Fitting a minibinder to a ThiS family protein

Binding the face of a beta sheet means covering its greasy side chains closely enough to displace water, without burying nearby charges unpaired. The site on this target, a ThiS family protein from Acidilobus, poses that problem: its strands carry valines and leucines, bordered by glycines and charged residues.

The target: MGKVKVKFLGYIADLAGASEAEVDVEGEARVEDIAPVIRKLRRSDYVLLVDGKGAEPNTPVRPGSVVVILPETGGG

The starting design, a helical minibinder of 76 residues: MSEEELYRRMVRRARGIDDPEVRELLSELIRAYAEGGRRGVRRFMRAFIRGAKNNPNVSVEALEAVVDVAEAVARQ

In silico complex, binder last:
């Protein structure tokens, strides 16, 4: 049992109600399960990074990882 | 807010950053805005995000600062 840190950047922090969260994880979990705020967004609206590497909503994460969720602003 | 006020706020934010790497990133973003306005920022953000997906050395502080400024430009 350990923690995954999640950072919510830009307007996503407003949607999540916090700029960061720590989520208890046993073994591993999917990004979308530990950061349900992304269910409020279209996939094209945000970018996921896990430990500095591009990730997907179903990417498994383990305790000790840092997940960063930021707006996709280059899609114009 | 006027473009002049926004530009001045961006410069002030960059000057308030202690980490020289983050200051350099904000300087590049500010230059992109000065040269191409909102379009310049969108191009910068697209390239920045692409790089960040494959560069674990990009700090959360850098991501936060760049996203914050880019959103301020978008809301203009």
């Amino acid at each position: 049992m350990g923690k995954v840190k999640v950072k919510f950047l830009g307007y996503i922090a407003d949607l999540a109600g916090a700029s960061e969260a720590e989520v208890d994880v046993e073994g591993e979990a999917r990004v979308e399960d530990i950061a349900p705020v992304i269910r409020k967004l279209r996939r094209s609206d945000y970018v996921l990074l896990v430990d500095g590497k591009g990730a997907e909503p179903n990417t498994p994460v383990r305790p000790g990882s840092v997940v960063v969720i930021l707006p996709e602003t280059g899609g114009g | 807010m006027s473009e002049e006020e926004l530009y001045r706020r961006m410069v002030r934010r960059a000057r308030g950053i202690d980490d020289p790497e983050v200051r350099e990133l904000l300087s590049e973003l500010i230059r992109a805005y000065a040269e191409g306005g909102r379009r310049g920022v969108r191009r910068f953000m697209r390239a920045f995000i692409r790089g960040a997906k494959n560069n674990p050395n990009v700090s959360v502080e850098a991501l936060e600062a760049v996203v914050d400024v880019a959103e301020a430009v978008a809301r203009q």

Nothing here has been measured, and every structure and outcome is a computed prediction.

At the start, binder Met45, Ile49 and Lys53 meet the target from helix 3, and Val60, Leu63, Glu64, Val67 and Glu71 from helix 4. Each variant changes the baseline, the best binder design so far.

Q: Binder Lys53 lies against target Leu49 and Gly54, Val60 touches target Lys7, and Val69 has no lasting contact. Would a variant with glutamine in place of Lys53, isoleucine in place of Val60 and methionine in place of Val69 bind less well?

A: No, it is predicted to bind better, and becomes the baseline. Gln53 keeps the old contacts, including a backbone hydrogen bond to target Gly54, and adds target Val47. Ile60 reaches target Val68, which binder Leu63 gives up, while Met69 stays off the interface. Better coverage of the valines may explain the gain, though no single change can claim it.

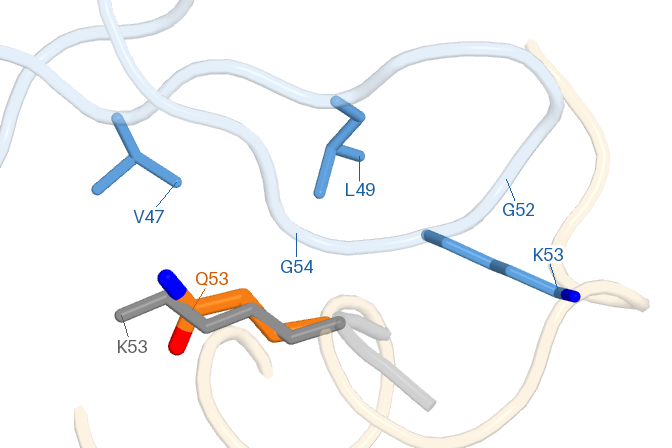
Glutamine (orange) in place of binder Lys53 (gray), with target Val47, Leu49 and Gly54 in blue. Each close-up shows one of several predicted models, with close polar atoms joined by dashes; the text follows the consensus of the predictions, so the two can differ.

Q: Binder Ile49 rests on target Val47 and Leu70, while Arg46 and loop residue Asn55 graze target Thr73 and Gly52, respectively. How do leucine in place of Arg46, tyrosine in place of Ile49 and tyrosine in place of Asn55 change affinity?

A: They lower predicted affinity sharply. Tyr49 adds target Glu72 and a hydrogen bond to the backbone of target Pro71, while Leu46 and Tyr55 make only glancing contact. Binder Arg42 gains target Gly74, but Met45 loses target Thr73 and Val67 loses target Leu9. The ring at 49 may disturb the surrounding fit.

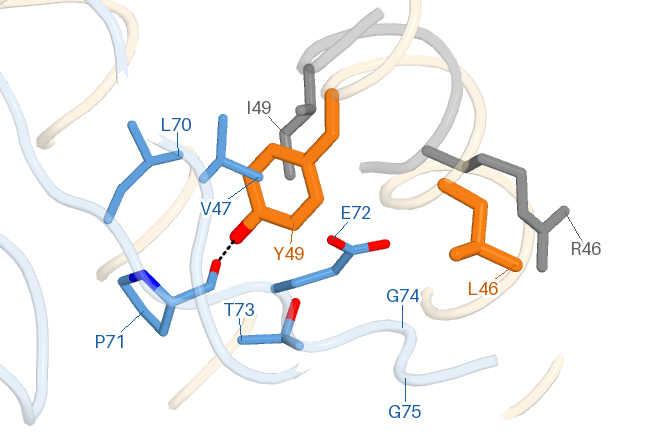
Tyrosine in place of Ile49 and leucine in place of Arg46, with target Val47, Leu70, Pro71 and Glu72.

Q: Binder Ile49 spans target Val47 and Leu70, and Asp68 brushes target Gly10. With methionine in place of both Ile49 and Asp68, would binding remain the same?

A: No, it is expected to decrease greatly. Met49 holds only Leu70, and Met68 has no lasting contact. Branched isoleucine may fill this patch better than flexible methionine, although either change could be responsible.

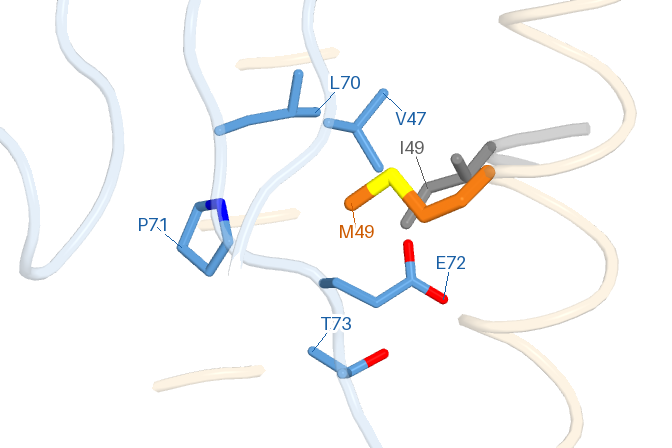
Methionine in place of Ile49, with target Val47, Leu70 and Pro71.

Q: Binder Gln53 touches target Val47, Leu49 and Gly54, and Glu64 leans on target Leu9. Would a variant with leucine in place of Gln53 and aspartate in place of Glu64 bind less well?

A: No, it is predicted to bind about as well, and the baseline stays. Asp64 retains Leu9, but Leu53 keeps only Val47 and loses the backbone hydrogen bond. Binder Ile49 and Leu63 also release target Leu70 and Leu49. The contacts do not explain why this costs so little.

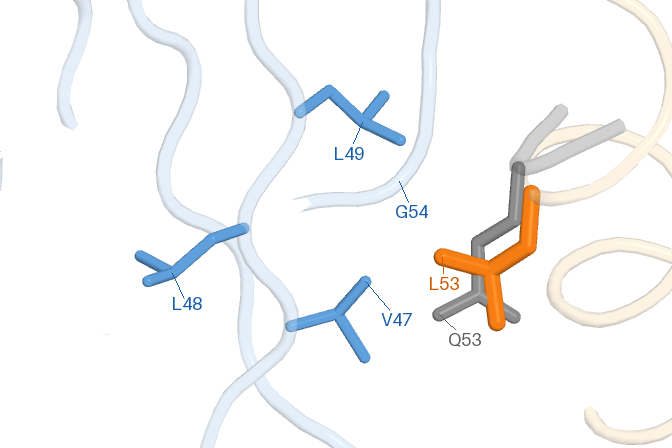
Leucine in place of Gln53, with target Val47, Leu49 and Gly54.

Q: Binder Ala52 skims target Leu49 and Gly52, while Val67 nestles against target Leu9, Leu70 and Pro71. How do valine in place of Ala52 and threonine in place of Val67 change affinity?

A: They lower it in the prediction. Val52 settles against target Leu49 and binder Arg42 reaches target Gly74, but both Thr67 and binder Ile49 lose target Leu70. Threonine swaps one of valine's methyl groups for a hydroxyl, which plausibly suits these oily neighbors less well.

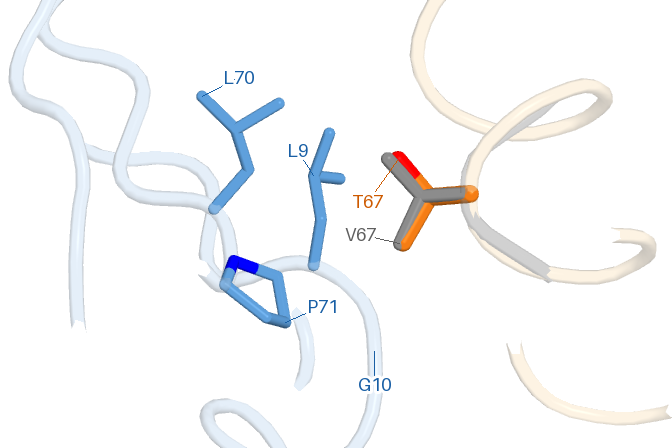
Threonine in place of Val67, with target Leu9, Leu70 and Pro71.

Q: Binder Gln53 covers target Val47, Leu49 and Gly54, and Val67 covers target Leu9, Leu70 and Pro71. With aspartate in place of Gln53 and phenylalanine in place of Val67, would binding remain the same?

A: No, predicted binding falls steeply. No reliable arrangement of the complex emerges, so there are no contacts to read. A charge beside hydrophobic residues and a ring in a valine-sized space are both suspects.

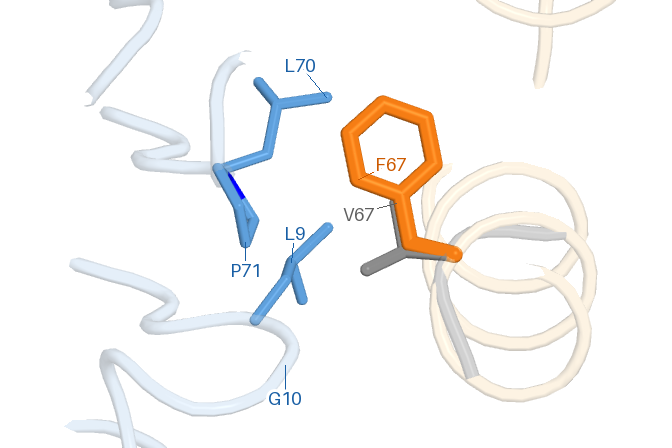
Phenylalanine in place of Val67, overlaid on the baseline pose with target Leu9, Leu70 and Pro71.

Q: Binder Ile60 touches target Lys7 and Val68. Would a variant with glutamate in place of Ile60 bind less well?

A: Yes, modelled binding is weaker. Glu60 keeps Lys7 and forms a salt bridge with target Lys5, but loses Val68. This lone change suggests that hydrophobic contact is worth more here than a charge pair, which must compete with water.

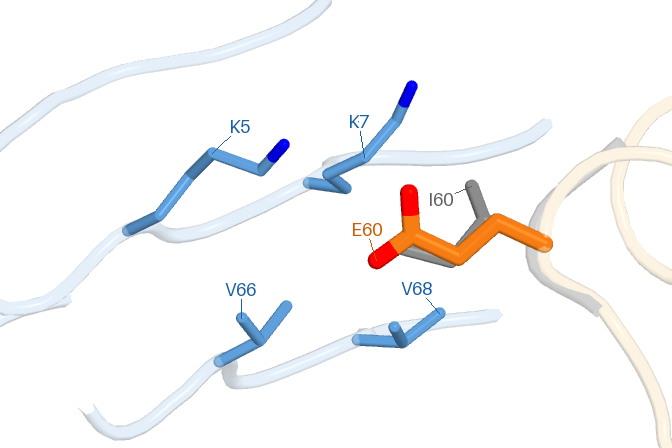
Glutamate in place of Ile60, with target Lys5, Lys7 and Val68.

Q: Binder Ile49 sits on target Val47 and Leu70, and Ile60 on target Lys7 and Val68. How do tryptophan in place of Ile49 and methionine in place of Ile60 change affinity?

A: They are expected to lower it greatly, and the binder cannot be placed with confidence. Tryptophan may be too bulky, though its effect cannot be separated from methionine's.

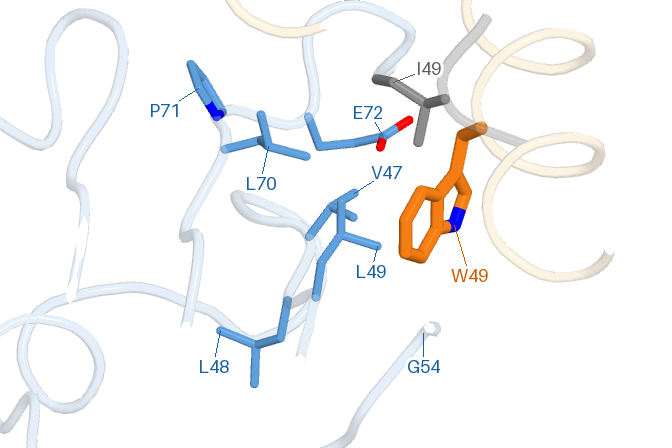
Tryptophan in place of Ile49, with target Val47, Leu49 and Leu70.

Q: Binder Glu64 lies against target Leu9. If aspartate in place of Glu64 were the only change, would binding remain the same?

A: Yes, predicted binding is about the same, and the change is not kept. Asp64 still touches Leu9, although binder Ile49 loses target Leu70. The shorter acid apparently reaches far enough.

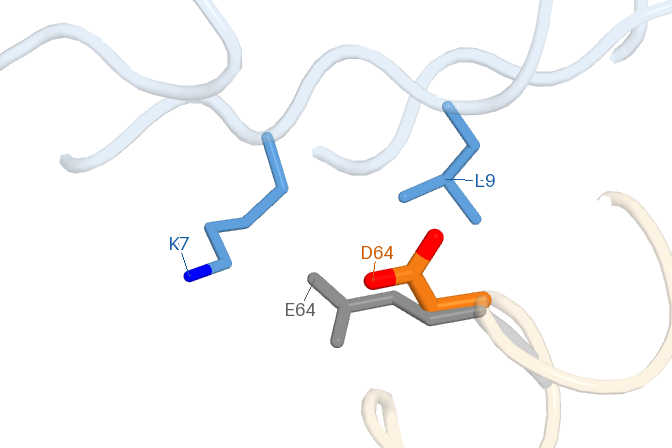
Aspartate in place of Glu64, with target Lys7 and Leu9.

Q: Binder Met45 rests on target Thr73, Arg46 grazes it, and Ile60 meets target Lys7 and Val68. Would a variant with isoleucine in place of Met45, glutamine in place of Arg46 and phenylalanine in place of Ile60 bind less well?

A: Yes, it is predicted to bind far less well. Yet Ile45 and Gln46 both contact Thr73, and Phe60 adds target Leu9 to the existing partners. The contacts leave the loss unexplained, though crowding by the ring is possible.

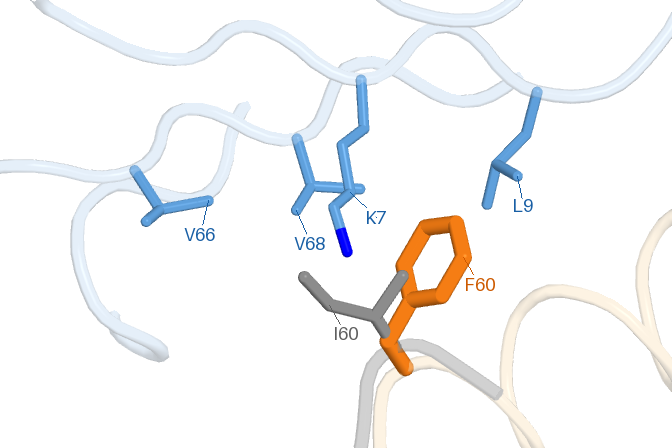
Phenylalanine in place of Ile60, with target Lys7, Leu9 and Val68.

Q: Binder Arg46 brushes target Thr73, loop residue Pro56 touches target Gly52, and Ile60 meets target Lys7 and Val68. How do phenylalanine in place of Arg46, leucine in place of Pro56 and proline in place of Ile60 change affinity?

A: Computed affinity drops sharply, with no trustworthy placement of the binder. Proline restricts the backbone and lacks an amide hydrogen, so removing one from the loop and adding one to helix 4 could reshape this region.

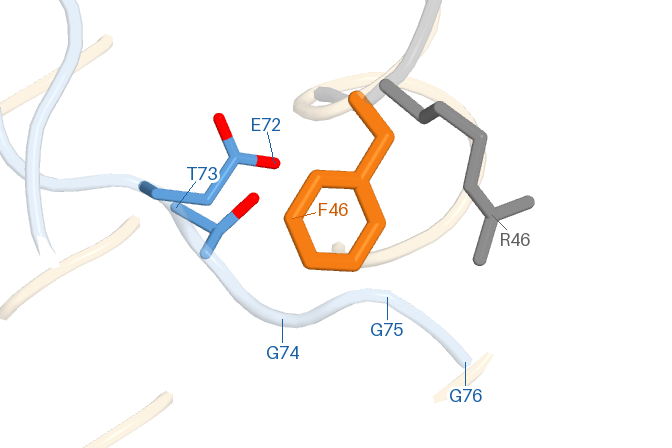
Phenylalanine in place of Arg46, overlaid on the baseline pose with target Glu72, Thr73 and Gly74.

Q: Binder Gly51, in helix 3, has no lasting target contact. If tyrosine in place of Gly51 were the only change, would binding remain the same?

A: No, it is predicted to increase, and this variant becomes the baseline. Tyr51 also stays off the target, while binder Arg42 gains target Gly74 and Ile49 loses target Leu70. These contacts offer no clear explanation. Glycine favors helices poorly, so replacing it may steady helix 3.

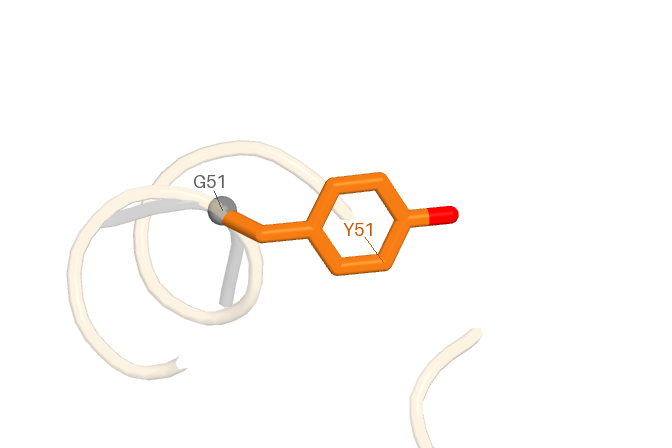
Tyrosine in place of Gly51, with no target residue close enough to draw.

Q: In this baseline, binder Glu64 still touches target Leu9. Would a variant with aspartate in place of Glu64 now bind less well?

A: No, it is expected to bind about as well, and Glu64 stays. Asp64 keeps Leu9, again suggesting that either length of acid will do.

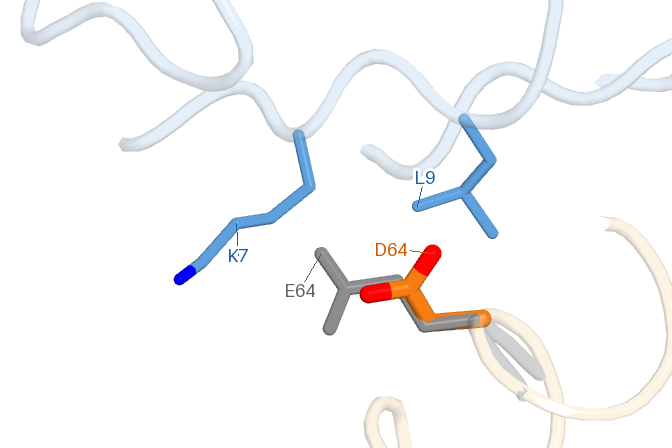
Aspartate in place of Glu64, beside target Lys7 and Leu9.

Q: Binder Asn57 lies in the loop between helices 3 and 4, without a regular target partner. How does glycine in place of Asn57 change affinity?

A: It leaves predicted affinity roughly unchanged, and is not carried forward. Gly57 finds no partner either, so the side chain probably contributes little.

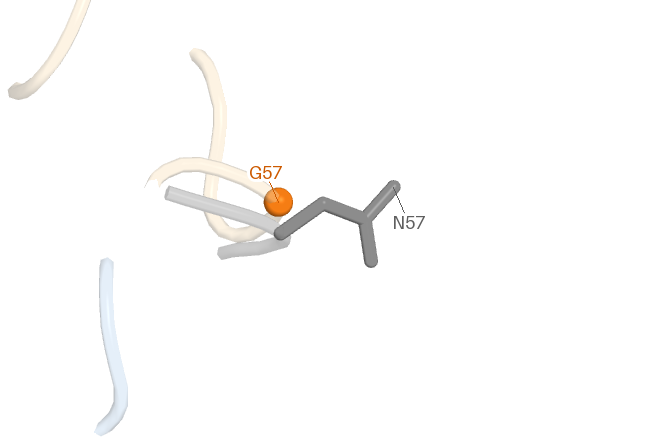
Glycine in place of Asn57, with no target residue near enough to show.

Q: Binder Arg42 touches target Gly74, and Val67 meets target Leu9, Leu70 and Pro71. Binder Glu71 lies against target Gly10 and Tyr11, hydrogen bonding to the latter's backbone. With threonine in place of Arg42, isoleucine in place of Val67 and asparagine in place of Glu71, would binding remain the same?

A: No, modelled binding decreases greatly, and the binder's position becomes uncertain. Asparagine may be too short for the hydrogen bond, or isoleucine too large for its space, but the three changes cannot be untangled.

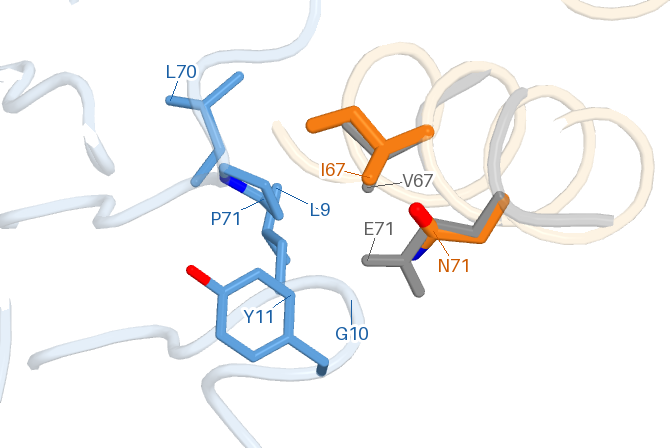
Isoleucine in place of Val67 and asparagine in place of Glu71, overlaid on the baseline pose with target Leu9, Tyr11 and Leu70.

Q: Neither binder Glu21, in helix 2, nor Gln76, at the chain's end, has a lasting target contact. Would a variant with glutamine in place of Glu21 and asparagine in place of Gln76 bind less well?

A: No, it is predicted to bind better, and both changes are kept. Neither new residue engages the target, and binder Arg42 loses target Gly74. The binder sheds a negative charge, but the contacts do not account for the gain.

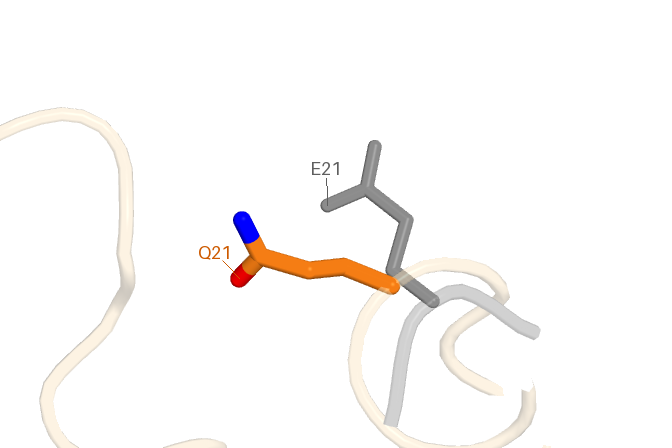
Glutamine in place of Glu21, with no target residue close enough to draw.

That variant is the best overall, predicted to bind far better than the starting design. It carries Gln21, Tyr51, Gln53, Ile60, Met69 and Asn76.

The final design: MSEEELYRRMVRRARGIDDPQVRELLSELIRAYAEGGRRGVRRFMRAFIRYAQNNPNVSIEALEAVVDMAEAVARN

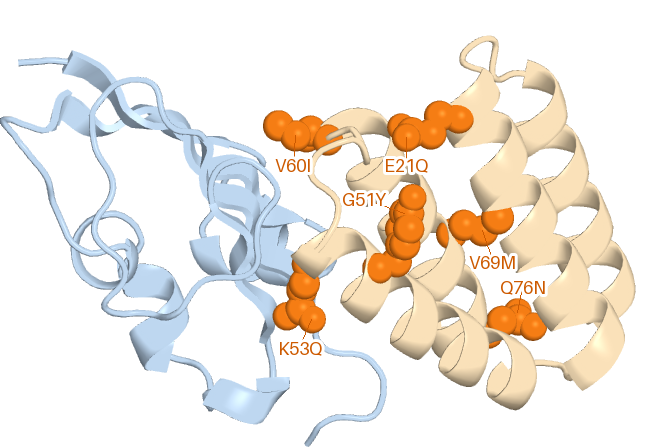
The final complex, with the target pale blue, the binder pale orange and side chains that differ from the start as orange spheres.

The predictions favor compact, branched hydrophobic side chains over this target's sheet: binder Ile49 on target Val47, Ile60 on target Lys7 and Val68, and Val67 on target Leu9, Leu70 and Pro71. Binder Leu63, never varied, covers target Leu49. Position 53 accepts glutamine or leucine, and position 64 either acid. At the edges, the favored design keeps Met45 on target Thr73, Pro56 on target Gly52 and Glu71 bonded to the backbone of target Tyr11, though none is tested alone. Positions off the interface also deserve attention, as tyrosine in place of helical Gly51 shows.

The predictions disfavor glutamate at binder position 60, even with a salt bridge. Less certainly, because these changes come with others, they argue against aromatic rings at 49, 60 and 67, methionine at 49 or 60, proline at 60, aspartate at 53, and threonine or isoleucine at 67. On this surface, they favor a close fit over extra bulk.